Designing a minibinder against a DUF6894 protein from Devosia

The target is a DUF6894 domain-containing protein from Devosia, and the sequence used here may be a single domain of it.

Target sequence: MIYFFDVRDGDDLSPDDTGIDLPDPAAARLQATLALTEMARDDLPSNGDERKLSIHVRTAEGPQFDVSLDYELQVTSGQTPDQD

Starting minibinder, 94 residues: MKLEELVKFIKEKFIEFFDKIGEGKYKEAEKKFKKIKKEVKKQFEKLDDEYPNETIELKRSFVFKPYKSNDKGLKEIKIPLYMKFEKYKEENNN

The two are predicted to dock like this:
């Protein structure tokens, strides 16, 4: 069965126009999870900004499942940097 | 340890978590995060104290959510990824 993996990164949607032939939904979950984690590894938040990554997996019959990874790293101090 | 080094340490540790998720080993990923949380806490306590108070907070989750309810093949997975550490210097050397 052909599964399409639409990627959403924050507000940016990148539709999958190609698709991948996979035997079952568990294989599609694994593929989506692998793709999600590879994107997270390649573009780690460097400024402590929030990042919302998701993959919307569909077939010709419609949406099947979502895989998402949200993360926010916030590092703060108790002193204002006003000595520039 | 500098704050910048701590942030880099946290990012590198999450690669290990992402590897488990990418392999479909979700229960092992959950255990890996608990270990990461302990390791980050240890490194956070080693921070050089340039400021009287420092806080680190991580708010994350990994979610797999099937569209159809009651699908016996695939169930929802939610792994909360939260840590918060605070450091106060008022009682140091007093």
């Amino acid at each position: 069965m052909i599964y399409f993996f639409d990627v959403r990164d924050g507000d940016d949607l990148s539709p999958d126009d190609t698709g991948i032939d996979l035997p079952d939904p568990a294989a599609a979950r694994l593929q989506a999870t692998l793709a999600l984690t590879e994107m997270a590894r390649d573009d780690l938040p460097s400024n402590g900004d929030e990042r919302k990554l998701s993959i919307h997996v569909r077939t010709a019959e419609g949406p099947q499942f979502d895989v998402s990874l949200d993360y926010e790293l916030q590092v703060t101090s108790g002193q204002t940097p006003d000595q520039d | 340890m500098k704050l910048e080094e701590l942030v880099k340490f946290i990012k590198e540790k999450f690669i290990e978590f992402f590897d488990k998720i990418g392999e479909g080993k979700y229960k092992e990923a959950e255990k890996k995060f608990k270990k990461i949380k302990k390791e980050v806490k240890k490194q956070f306590e080693k921070l050089d104290d340039e400021y009287p108070n420092e806080t680190i907070e991580l708010k994350r989750s990994f979610v797999f959510k099937p569209y159809k309810s009651n699908d016996k093949g695939l169930k929802e997975i939610k792994i909360p990824l939260y840590m918060k550490f605070e450091k106060y210097k008022e009682e140091n050397n007093n």

The site combines a strand edge, roughly target Gln64 to Ser77, with a helix face running from target Pro25 to Leu44. The binder's first strand pairs with that edge through backbone hydrogen bonds, while its first helix lies against target Thr37, Ala40, Arg41 and Leu44.

All structures and binding outcomes here are computed, with no measurements behind them. Each design is built on the current lead, initially the starting sequence, and compared with it. Swaps always name binder residues.

1. With Glu50Tyr in place, predicted binding is about the same as for the current lead. This loop position makes no lasting contact with the target as either glutamate or tyrosine, so the ring apparently has nothing to work against. The swap is not kept.

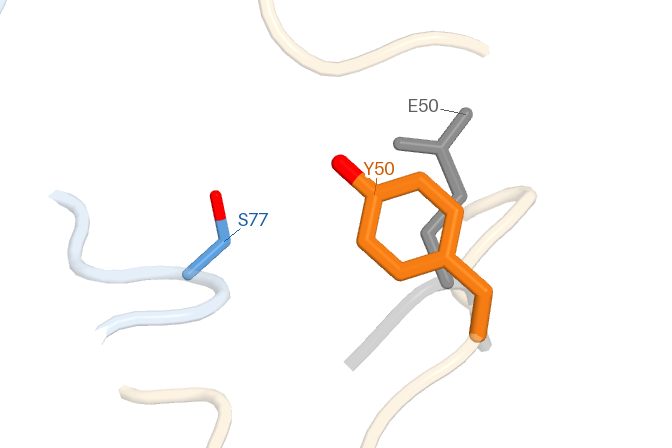
Glu50Tyr near target Ser77, with the old side chain gray, the new one orange and the target blue. Here and below, any dashes link polar atoms that lie close in one sampled model; the text follows the consensus of the predictions, so the two can differ.

2. The Lys59Leu + Leu74Phe variant's predicted affinity decreases sharply. In the lead, binder Lys59 pairs its backbone with target Glu72, and binder Leu74, in a loop, rests on target Pro25, Ala26 and Arg29. The variant cannot be placed reliably on the target, so its contacts are unknown. Neither swap can be blamed alone, and both are dropped.

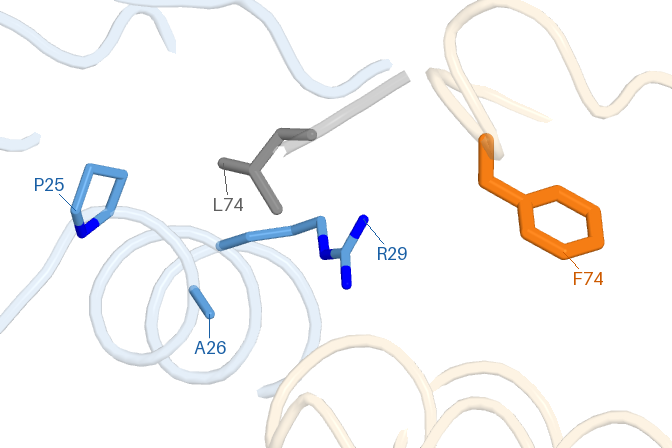
Leu74Phe laid onto the earlier design's pose, beside target Pro25, Ala26 and Arg29.

3. Variant Arg60Tyr gives predicted affinity parity. On the binder strand, arginine lies against target Asp70 and Tyr71, whereas tyrosine lies against target Leu69 and Tyr71. One large side chain seems to serve about as well as another, and the lead stands.

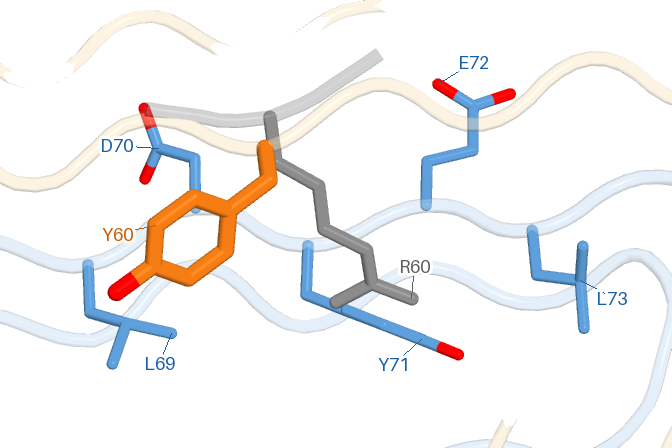
Arg60Tyr beside the target strand from Leu69 to Leu73.

4. With Phe18Ser in place, modelled binding is about level with the lead. The ring on the binder's first helix reaches target Thr37, Ala40, Leu44 and Leu69, of which serine keeps only Thr37. The salt bridge from binder Asp19 to target Arg41 also goes. The contacts do not explain why these losses cost so little. The swap is not kept.

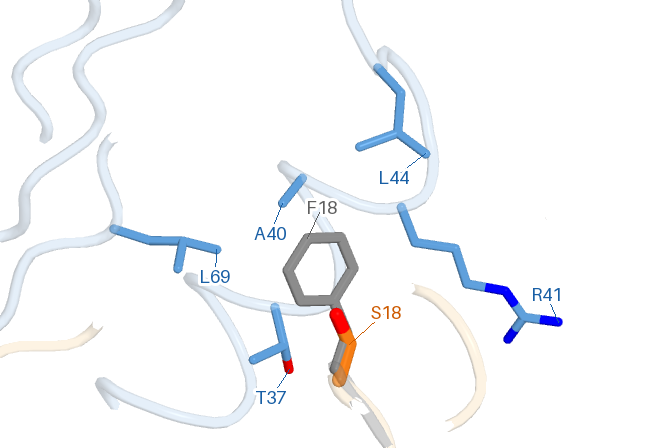
Phe18Ser among target Thr37, Ala40, Arg41, Leu44 and Leu69.

5. The Glu23Val variant's computed affinity is maintained. Either residue at this first-helix position only grazes target Leu30, so trading a charge for a small hydrophobic group adds no real packing. The lead is unchanged.

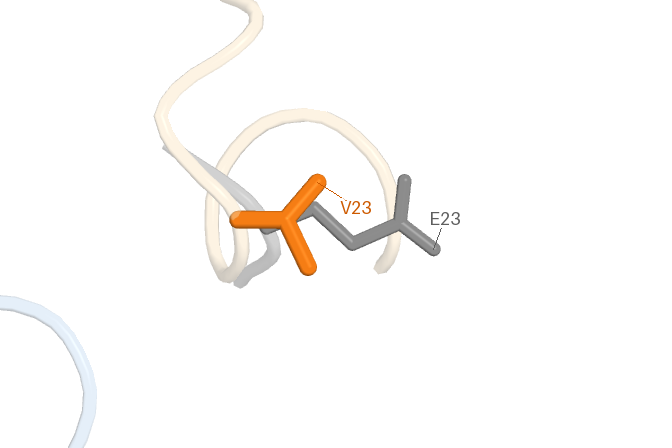
Glu23Val, with the old binder laid onto the new pose and no target residue near enough to draw.

6. Variant Ser61Glu comes out even in predicted affinity. Both residues pair with target Asp70 through the backbone, a bond that needs no particular side chain, which probably accounts for the tolerance. Serine stays.

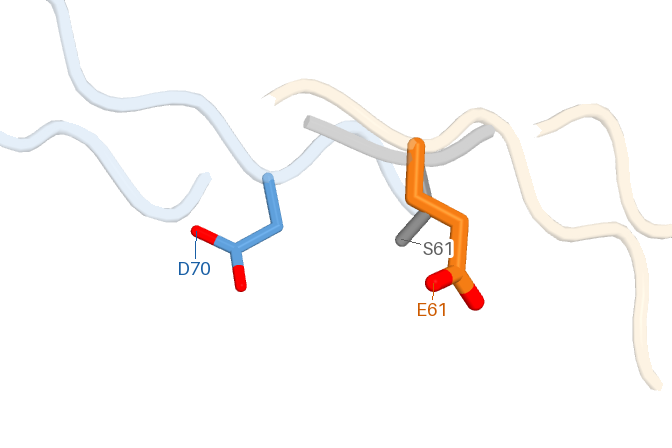
Ser61Glu opposite target Asp70.

7. With Gly22Gln in place, binding is expected to match the lead. Glycine on the first helix hardly reaches the target, while glutamine meets target Leu34 and Thr37 and hydrogen-bonds to target Thr37, Glu38 and Arg41. The new bonds may only repay the cost of stripping water from polar groups. The swap is not kept.

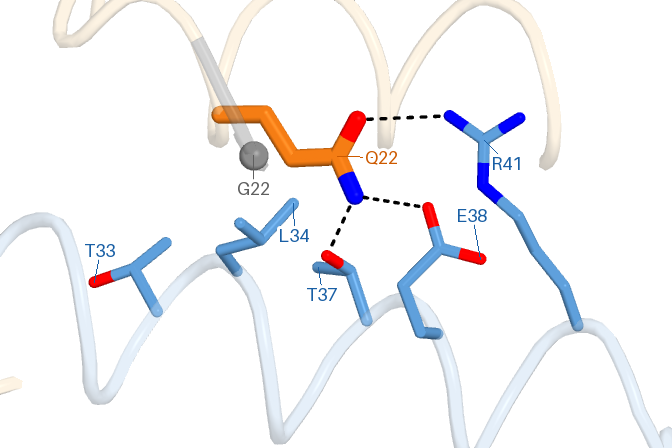
Gly22Gln facing target Thr33, Leu34, Thr37, Glu38 and Arg41.

8. The Lys11Leu variant's predicted affinity holds steady. Both side chains reach from the first helix to target Leu44, suggesting that lysine's hydrocarbon stem already supplies the packing leucine offers. Lysine stays.

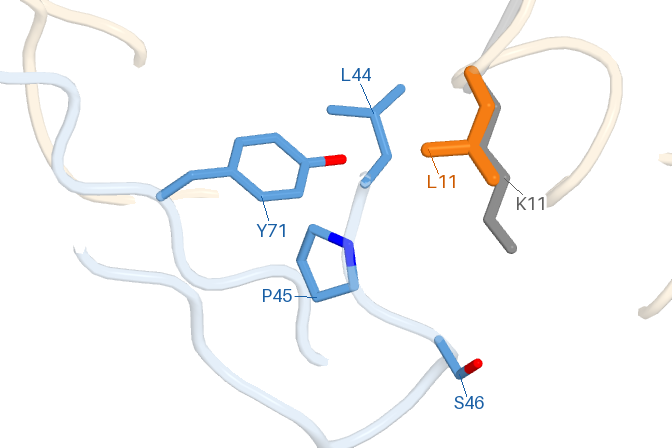
Lys11Leu with target Leu44, Pro45, Ser46 and Tyr71.

9. Variant Arg60Gly brings a large predicted affinity gain. Arginine leans on target Asp70 and Tyr71, which glycine merely brushes, but binder Phe18 now reaches target Tyr71 and binder Tyr26 settles against target Arg29. Since tyrosine here does no better than arginine, a plausible inference is that bulk at this strand position hinders the fit around it. This design becomes the current lead.

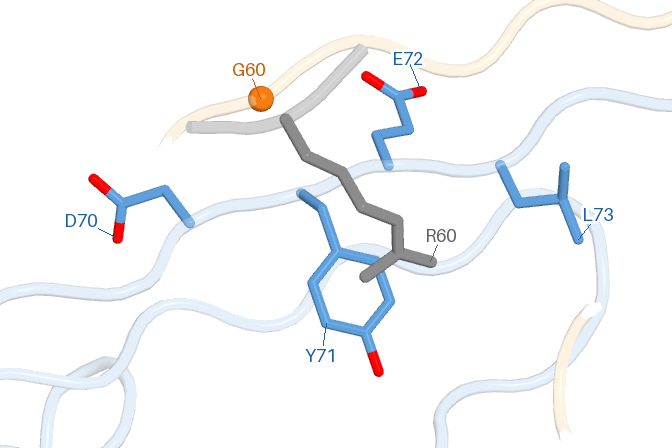
Arg60Gly beside target Asp70, Tyr71, Glu72 and Leu73.

10. With Phe18Leu in place, predicted binding is stronger than for the current lead. Leucine keeps target Thr37, Ala40, Arg41 and Leu69 but gives up target Leu44 and Tyr71, which binder Phe14 takes over. Binder Lys11 also gains a salt bridge to target Asp49. Leucine may leave room for its neighbours while retaining packing that serine, tried on the earlier lead, loses. The swap is carried forward.

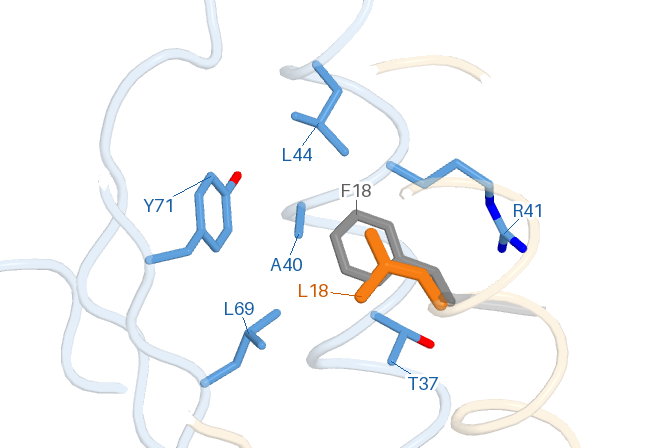
Phe18Leu among target Thr37, Ala40, Arg41, Leu44, Leu69 and Tyr71.

11. The Tyr67Lys variant's modelled affinity is maintained. This loop residue still touches target Pro63 and Gln64 and keeps its backbone bond to the latter. A salt bridge to target Asp66 replaces tyrosine's hydrogen bond there and its packing against target Phe65 and Asp66, apparently an even trade. Tyrosine stays.

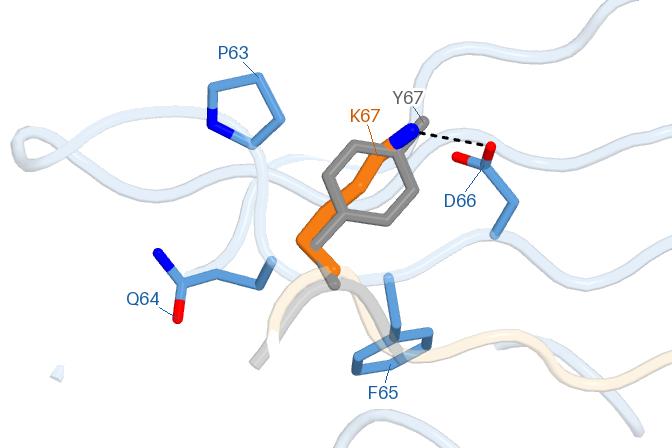
Tyr67Lys with target Pro63, Gln64, Phe65 and Asp66.

12. Variant Lys11Arg yields parity in predicted affinity. Arginine preserves the positive charge and the salt bridge to target Asp49, though it loses the contact with target Leu44. The lead stands.

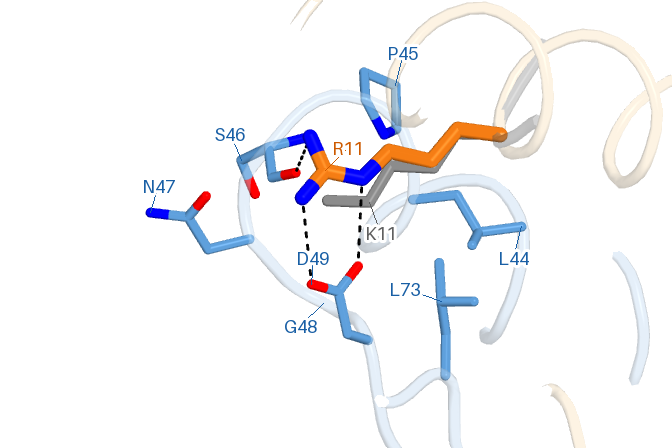
Lys11Arg near target Leu44 through Asp49, and Leu73.

13. With Glu23Val + Lys75Arg in place, computed binding is far weaker than for the lead. Binder position 23 still skims target Leu30, and loop position 75 loses its faint touch on target Arg29. The pose shifts, breaking the salt bridge from binder Lys11 to target Asp49 and parting binder Phe14 from target Tyr71. Glu23Val alone is neutral on the starting design, but that does not isolate the cause here, and the local contacts do not explain the shift. Both swaps are dropped.

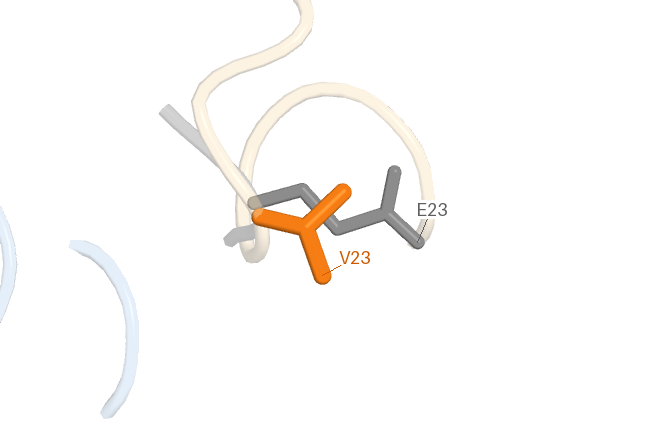
Glu23Val, with no target residue close enough to show.

14. The Glu57Leu + Val63Gln variant's predicted affinity is essentially unchanged. These strand positions keep their backbone bonds to target Gln74 and Ser68, respectively. Leucine adds packing against target Gln74, while binder Tyr67 loses contact with target Phe65 and Asp66. Neither swap is kept.

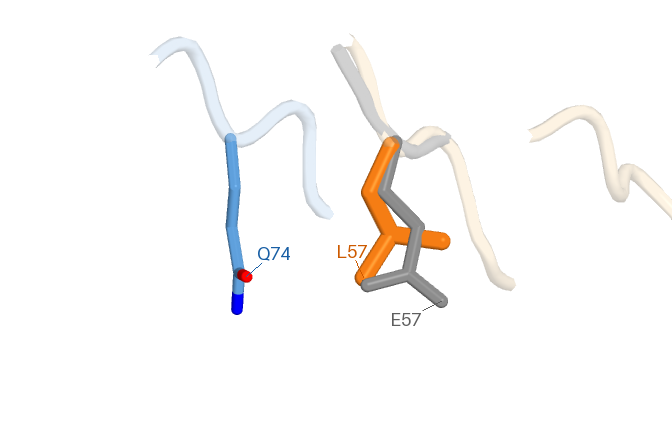
Glu57Leu opposite target Gln74.

15. Variant Leu3Lys ties with the lead in predicted affinity. Early in the first helix, lysine covers target Val75 as leucine does and adds a hydrogen bond to target Ser77. Binder Tyr67 again lets go of target Phe65 and Asp66. Leucine stays.

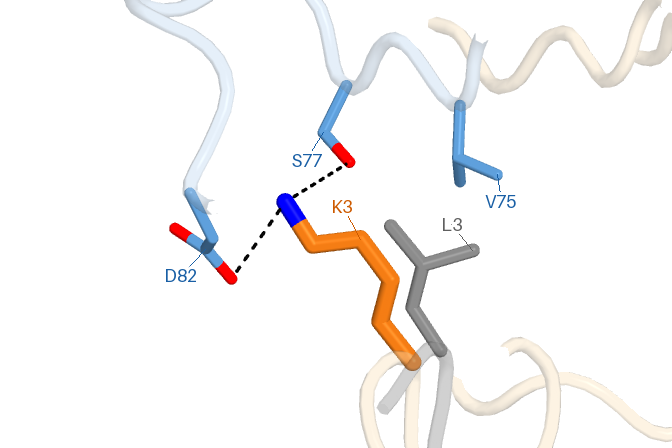
Leu3Lys with target Val75, Ser77 and Asp82.

16. With Val63Ala + Leu81His in place, modelled binding is about the same. Alanine keeps the backbone pairing with target Ser68, and the loop histidine hydrogen-bonds to the backbone of target Asp70, which leucine only grazes. Lost packing elsewhere, including binder Leu18 against target Ala40, may offset this. The lead is unchanged.

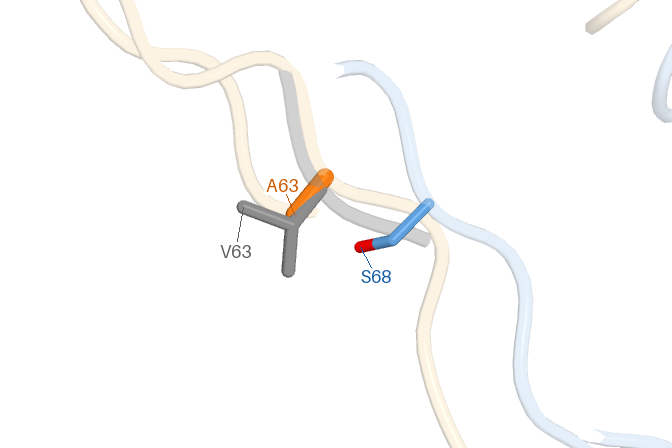
Val63Ala opposite target Ser68.

17. The Ile21Leu + Asp71Leu variant's predicted affinity increases. Binder position 21, on the first helix, sits against target Thr37 either way. In the loop, binder Asp71 has no stable partner, whereas leucine meets target Pro25 and Phe65, and binder Lys72 joins it against target Pro25. Covering this hydrophobic patch is a plausible reason, although neither swap is tested alone. Both are carried forward.

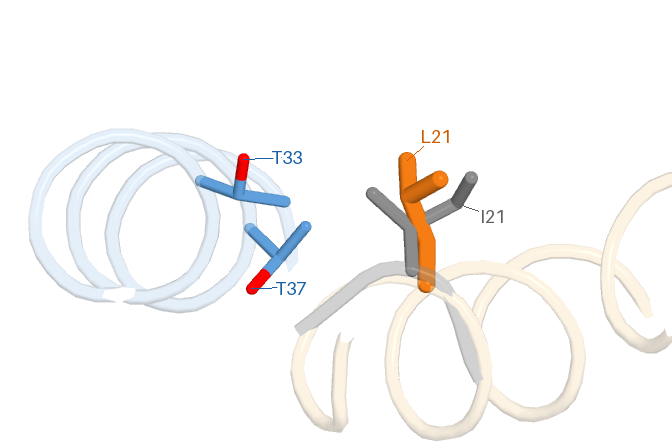
Ile21Leu beside target Thr33 and Thr37.

18. Variant Pro52Arg + Lys75Arg gives predicted affinity parity. Both loop positions stay peripheral: binder position 52 brushes target Pro81 instead of Thr80, and position 75 still skims target Arg29. Lys75Arg is thus tolerated in this setting, so the loss in design 13 seems to depend on context. Neither swap is kept.

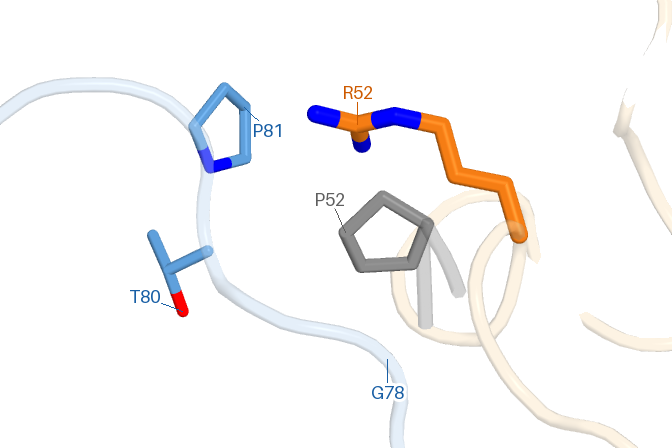
Pro52Arg near target Gly78, Thr80 and Pro81.

The best design overall is design 17, which carries Phe18Leu + Ile21Leu + Arg60Gly + Asp71Leu. Its interface is modelled with confidence, and its predicted binding is far stronger than that of the start.

Final sequence: MKLEELVKFIKEKFIEFLDKLGEGKYKEAEKKFKKIKKEVKKQFEKLDDEYPNETIELKGSFVFKPYKSNLKGLKEIKIPLYMKFEKYKEENNN

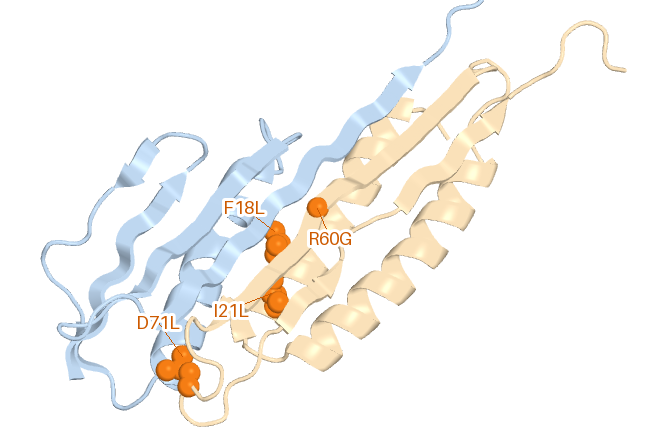
The final complex, with the target pale blue, the binder pale orange and the side chains that differ from the start as orange spheres.

The predictions favor a binder strand whose positions 53 to 67 pair, at alternate residues, with the target backbone from Gly78 back to Gln64. Pairing positions 57, 61, 63 and 67 accept different side chains. Between them, binder Ile56, Leu58, Phe62 and Phe64 supply hydrophobic packing, though none is varied here. Position 60 does much better as glycine than as arginine or tyrosine.

Against the target helix, the predictions favor a medium-sized hydrophobic residue, leucine, at binder position 18, with binder Phe14 covering target Leu44 and Tyr71. Leucines at binder positions 21 and 71 are favored as a pair, the first on target Thr37 and the second on target Pro25 and Phe65. The best model also has salt bridges from binder Asp19 to target Arg41 and from binder Lys11 to target Asp49, and arginine serves equally at position 11.

Extra hydrogen bonds from binder positions 3, 22 or 81 bring no net predicted gain in the designs tried. The things to avoid are bulk at position 60 and the combinations Lys59Leu + Leu74Phe and Glu23Val + Lys75Arg, both of which unsettle the modelled pose.